Q: A tryptophan sits in a loop at the edge of a mostly helical site on an HTH merR-type domain-containing protein from Meiothermus. The target sequence is: MPARTIAEERRRLLDYGMTPEEVEIWLALGKVAGTLLKLPTLHPNEQEETVRDIHNLQNRLLARVGLRALGWGQ

The starting binder is a nanobody: QVQLVESGGGLVQAGGSLRLSCVVSGSISGDYAMGWYRQAPGKQRELVAAIVVGDITEYVDSVKGRFTISKDNAKKTVYLQMNSLKPEDTADYFCNLVILSKGRQRVWGQGTQVTVSS

In silico complex, binder last:
Amino acid sequence: MPARTIAEERRRLLDYGMTPEEVEIWLALGKVAGTLLKLPTLHPNEQEETVRDIHNLQNRLLARVGLRALGWGQ
Amino acid sequence: QVQLVESGGGLVQAGGSLRLSCVVSGSISGDYAMGWYRQAPGKQRELVAAIVVGDITEYVDSVKGRFTISKDNAKKTVYLQMNSLKPEDTADYFCNLVILSKGRQRVWGQGTQVTVSS
């Protein structure tokens, strides 16, 4: 699938039900992951593990949206 | 059209176990959240367990350690394993799916009755 622009991704996440603050955290995590993939000095295994951890943090933001959609904590 | 069909309810003695199944039919595009809810006579429907993106799960305190929600993507099925059942768990159990996209399509199953005798 083609990559989304930052503006398109921001819109998608807001439509998904993220708060603006959650969207900014998501985008910041994505930027960190992208920067790490470009570092020539990290061993590929360490890069992969760190990017996976960042993805897991992003998944926790999506989990908050899912729990709200189900009415959790309400 | 997305449809949910629950099964696995029945009559069981206190301390017993049941496994509820919720089979998803139809096609889902995008991420979704699923939960098991229950409704006892005269009470409002309450969310009991949820499974969301990243296979993250949550449970209400009254069932923690006794109930487990899980899914099998190949079978398009979500399960609720209920152990150490108590009479207080007696209720109609419903699965619910919410598609996480604009419009928030929500689908309910028909329910399956669980009766726990003392």

How do they meet?

A: The nanobody's framework and CDR2 lie against that tryptophan, W72. All three CDRs touch the target's helical stretch from R60 to L70, and CDR1 and CDR3 also reach its Y16. Numbering is sequential along each chain. All structures and binding effects here are computed estimates, untested by experiment. Each variant is compared with the parent, the best design so far.

Q: In CDR2, E58 rests on the target's L67 and W72. What does E58I do?

A: It is expected to reduce affinity, and no reliable pose emerges. Isoleucine branches near the backbone and may fit these neighbors less well than a flexible chain.

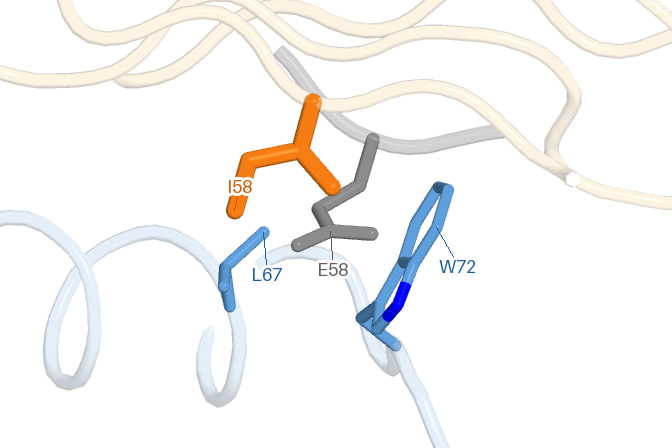
E58I beside the target's L67 and W72, with the old side chain gray, the new one orange and target residues blue. In every panel, a dashed line is a polar contact in that particular model; the description keeps to bonds found in a majority of the models.

Q: D31 in CDR1 hydrogen-bonds to the target's Y16 and packs against it. What about D31I?

A: A large drop in affinity is expected. The binding mode becomes uncertain, perhaps because a bulky, branched side chain crowds the tyrosine.

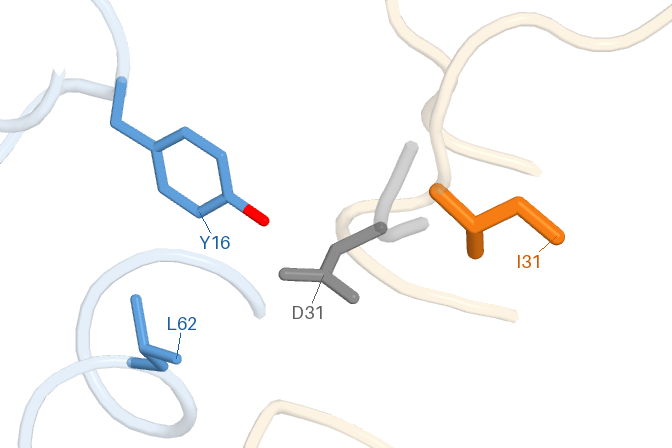
D31I, overlaid on the parent's pose, with the target's Y16 and L62.

Q: And D31S together with Y59F, where CDR2's Y59 only grazes the target's W72?

A: Affinity is expected to stay about level. S31 has no steady contact, F59 still grazes W72, and the binder's I56 leaves the target's R60. The aspartate's hydrogen bond appears dispensable, at least in this pair.

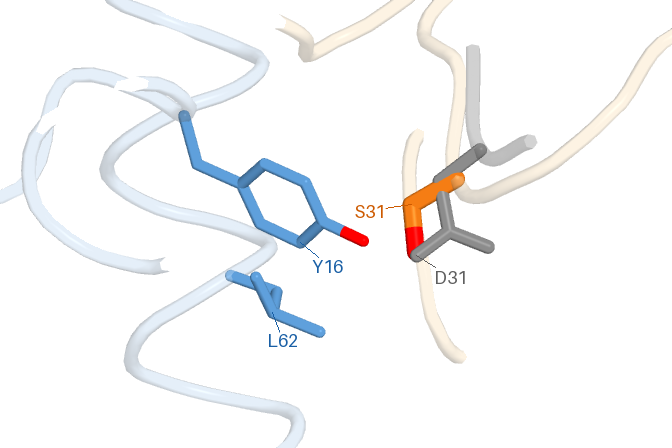
D31S with the target's Y16 and L62.

Q: L100 in CDR3 packs against the target's Y16 and G66. How does L100R fare?

A: This mutation is expected to reduce affinity. The complex cannot be modeled with confidence; a long, charged side chain probably suits this nonpolar contact poorly.

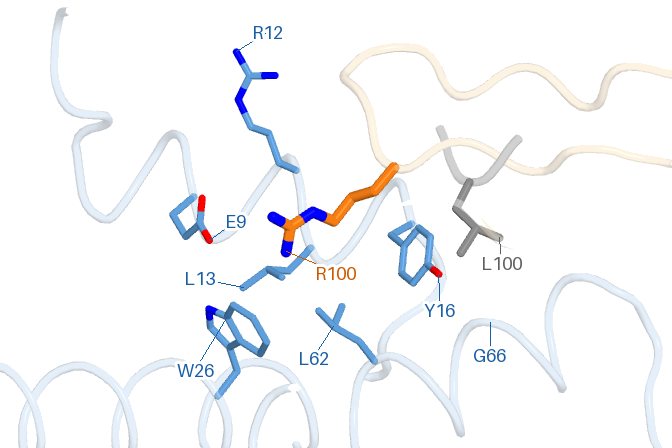
L100R among target residues including R12, Y16, L62 and G66.

Q: R106, also in CDR3, hydrogen-bonds to the backbone of the target's A69. What follows from R106G?

A: Little change in affinity is expected. G106 makes no lasting contact, and the binder's R104 loses its bond to the target's Y16 backbone. The binder's V53 gains packing on the target's N59, which may compensate.

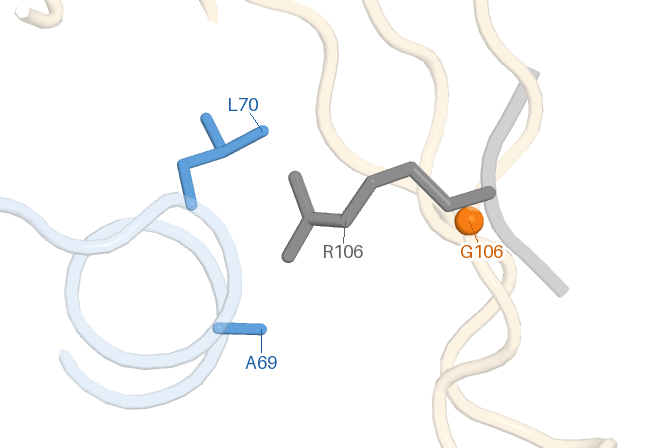
R106G with the target's A69 and L70.

Q: G35 in CDR1 just brushes the target's L70. What happens with G35V?

A: Valine is expected to reduce affinity, leaving the pose unresolved. Glycine's lack of a side chain may be what makes room for L70.

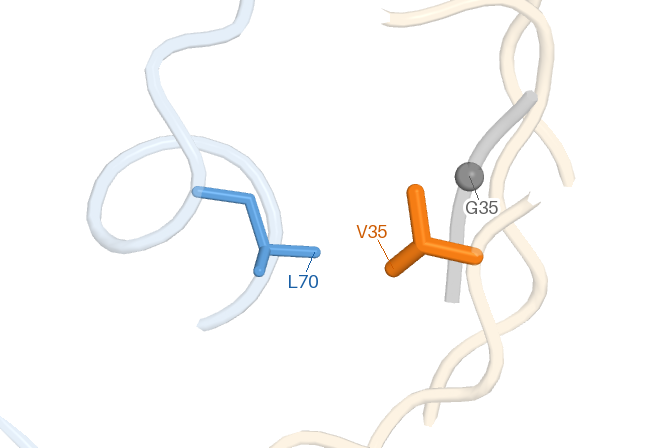
G35V with the target's L70.

Q: S101 in CDR3 lightly touches the target's D15. And S101T?

A: Expected affinity is essentially unchanged. Threonine touches D15 just as lightly, so its extra methyl probably finds little to engage.

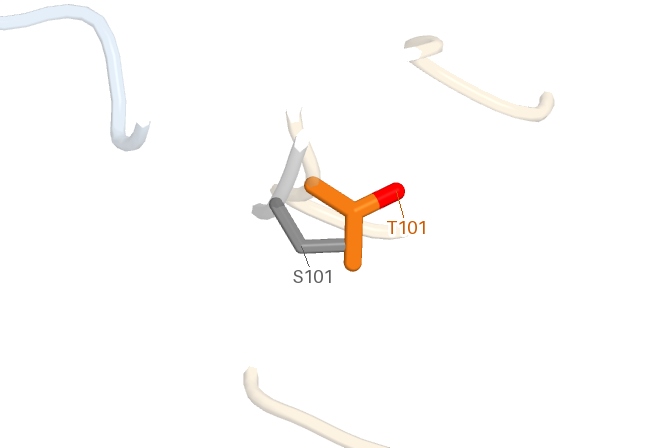
S101T, with no target residue close enough to draw.

Q: A50 in CDR2 skims the target's L67 and L70. What does A50L bring?

A: Reduced affinity is expected, with no dependable pose. The two target leucines likely leave too little space for a larger side chain.

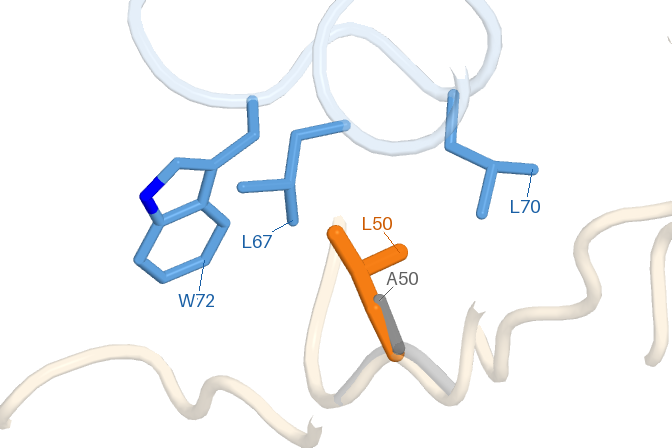
A50L with the target's L67, L70 and W72.

Q: In CDR2, V53 packs on the target's L62, and E58 on its L67 and W72. What about V53T with E58S?

A: The pair is expected to leave affinity much as it is. T53, shaped like valine, keeps L62. S58 keeps W72 but not L67, and the binder's V60 loses W72. The contacts don't explain why these losses cost so little.

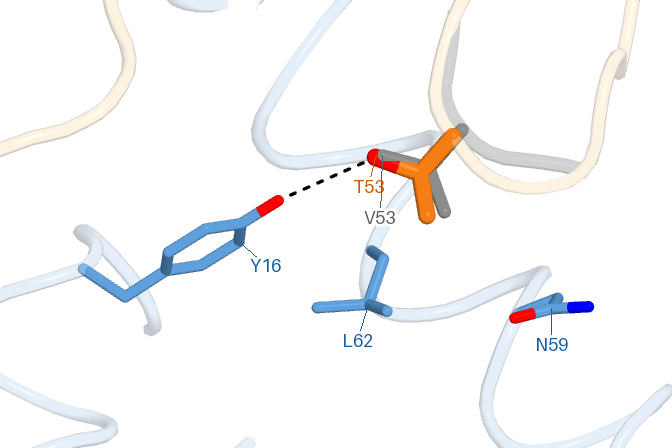
V53T with the target's Y16, N59 and L62.

Q: Suppose D31K is paired with G35R, changing the binder's contact with Y16 and its light touch on L70?

A: Together they are expected to reduce affinity sharply. No credible pose remains. Either long, positive side chain could crowd the interface, and this variant cannot separate them.

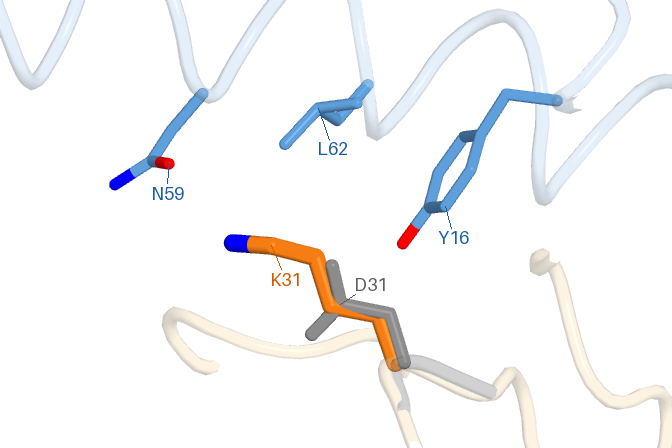
D31K, overlaid on the parent's pose, with the target's Y16, N59 and L62.

Q: What about G35M, at that same glycine beside the target's L70?

A: Methionine is expected to reduce affinity greatly, and the pose is uncertain. Even a flexible, nonpolar chain seems not to fit, which points to a shortage of space.

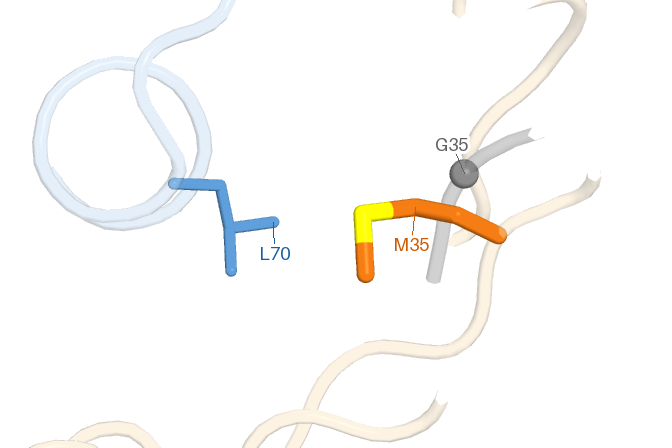
G35M with the target's L70.

Q: The binder's E58 lies on L67 and W72, and its Y59 grazes W72. How do E58K and Y59S do together?

A: They are expected to enhance affinity, and this variant becomes the parent. K58 retains both contacts, while S59 still grazes W72. The binder's V53 picks up the target's N59, and its L100 picks up V65. Lysine's unbranched chain and positive tip may suit the tryptophan ring, but neither mutation can be credited alone.

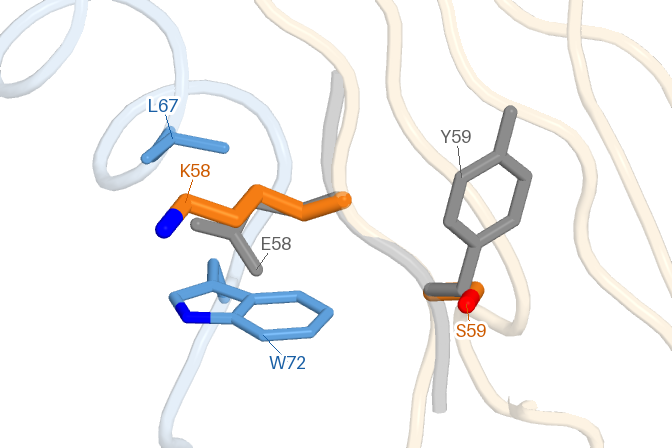
E58K and Y59S with the target's L67 and W72.

Q: On this parent, what does R106L do, replacing the arginine bonded to the target's A69 backbone?

A: It is expected to reduce affinity. L106 finds no stable contact and the binder's R104 loses its bond to Y16, although its V98 gains the target's L70. Glycine loses the same bonds without a clear penalty on the earlier parent, so exposed nonpolar bulk may be the trouble.

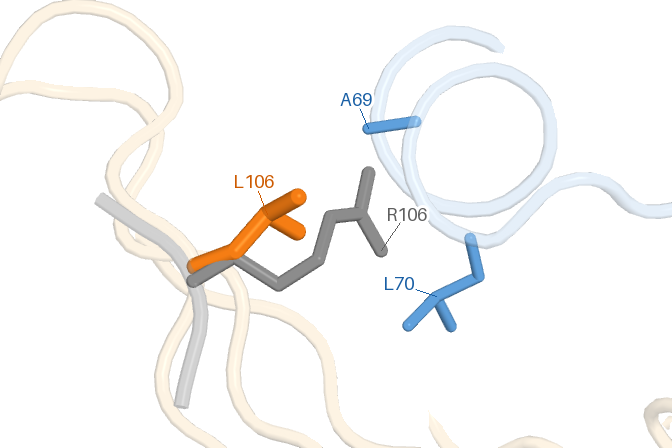
R106L with the target's A69 and L70.

Q: And G35R alone, where the glycine brushes the target's L70?

A: A steep loss of affinity is expected, again without a trustworthy pose. Like valine and methionine, arginine probably lacks room. It could account for the earlier loss with D31K, leaving that lysine's own effect unknown.

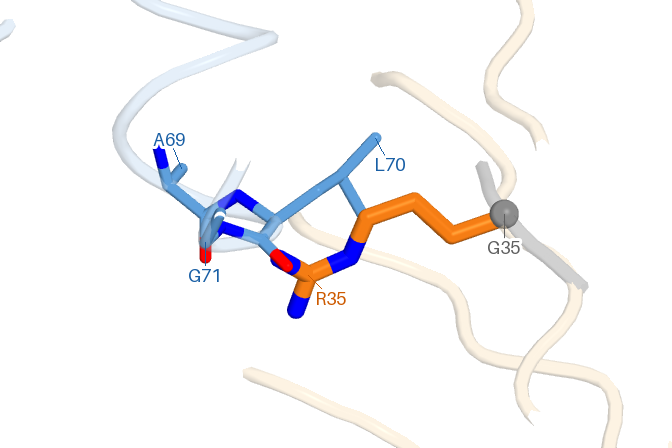
G35R, overlaid on the parent's pose, with the target's A69, L70 and G71.

Q: V52 in CDR2 sits against the target's A63, G66 and L67. What comes of V52L?

A: Leucine is expected to enhance affinity and is carried forward. It keeps the same partners, and its longer reach may better fill the hollow left by the small A63 and G66. In CDR3, K102 also gains a backbone-to-backbone hydrogen bond with the target's D15.

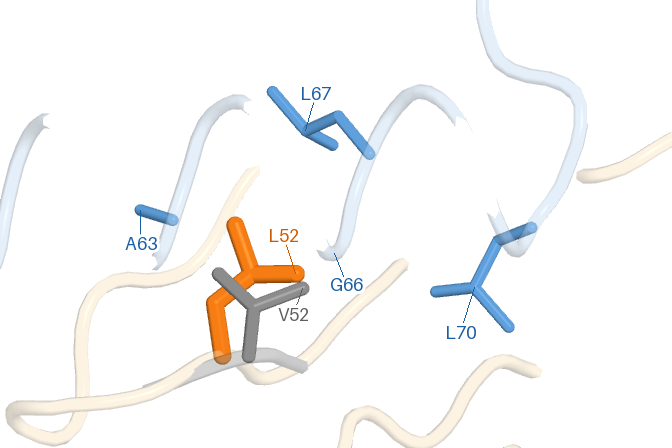
V52L with the target's A63, G66, L67 and L70.

Q: S29 in CDR1 has no regular contact with the target. What about S29P?

A: No real shift in affinity is expected. Proline stays clear of the target too, and the loop apparently accommodates it.

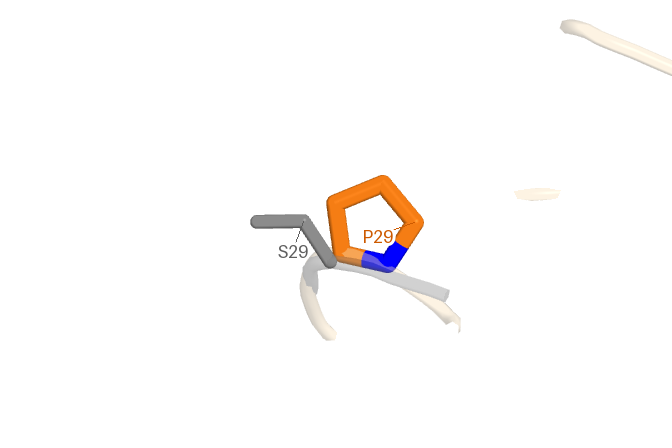
S29P, with no target residue near enough to show.

Q: The binder's K102 packs on the target's D15 and shares that backbone bond. How does K102Q compare?

A: Expected affinity holds roughly steady, so the parent stays. Q102 lets go of D15, the binder's L100 loses G66, and its R104 loses A69. Meanwhile its D31 forms a salt bridge with the target's R12, S101 packs on Y16, and R104 bonds to the D15 backbone. These exchanges may cancel out.

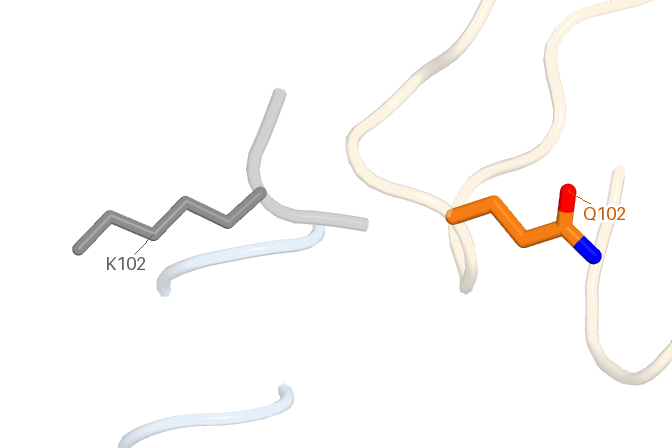
K102Q, with the parent overlaid on the variant's pose and no target residue close enough to draw.

Q: The parent's D31 still hydrogen-bonds to the target's Y16 and packs on it. What does D31P do?

A: It is expected to enhance affinity, and it is kept. P31 packs on Y16 without the hydrogen bond, while the binder's L100 loses that tyrosine. Proline's compact ring may lie well against the aromatic ring and steady CDR1. With serine tolerated and isoleucine disfavored, compactness seems to matter more than polarity.

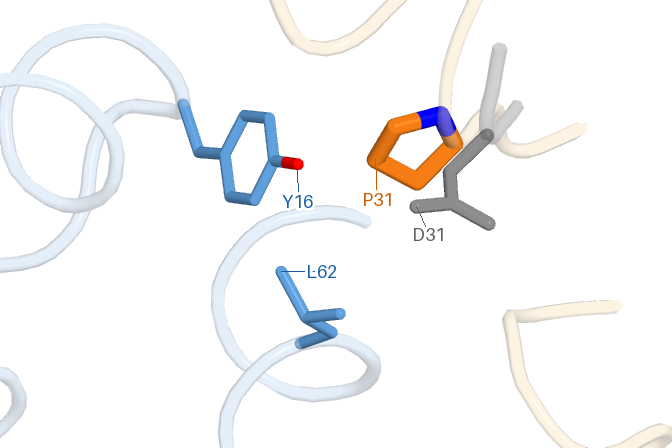
D31P with the target's Y16 and L62.

Q: Which design comes out best overall?

A: The one carrying D31P, V52L, E58K and Y59S. It has a confidently modeled interface and is expected to enhance affinity greatly over the start. Its sequence is: QVQLVESGGGLVQAGGSLRLSCVVSGSISGPYAMGWYRQAPGKQRELVAAILVGDITKSVDSVKGRFTISKDNAKKTVYLQMNSLKPEDTADYFCNLVILSKGRQRVWGQGTQVTVSS

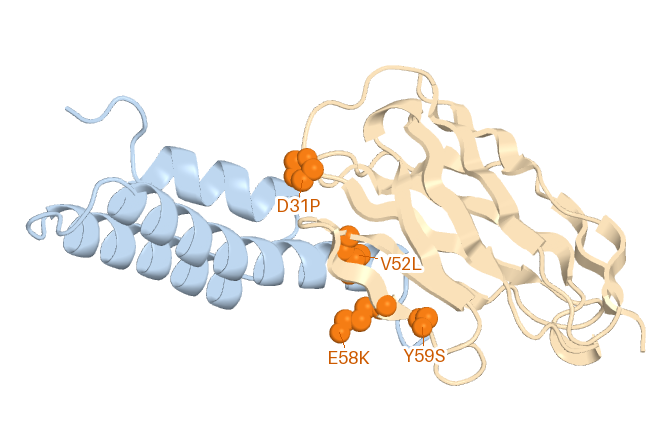
The whole final complex, with the target pale blue, the binder pale orange and side chains that differ from the start as orange spheres.

Q: What does this target want from a binder?

A: The predictions favor close, mostly nonpolar packing along the target's helix: leucine at binder position 52 over A63, G66 and L67, and leucine at 100 against V65 and G66. The binder's A33, V53, I56 and V98 extend that surface, although these are mostly unvaried. The target's Y16 suits a compact partner at 31, preferably proline. Its W72 is met by the binder's L47, V60 and position 58, where lysine is favored in company with S59.

Hydrogen bonds from the binder's Y37, K102, R104 and R106 reach the target's backbone, though the last three can be lost or rearranged at little predicted cost. The predictions favor keeping glycine at 35 and alanine at 50, where L70 seems to need the room. They argue against isoleucine at 31 or 58, arginine at 100 and leucine at 106.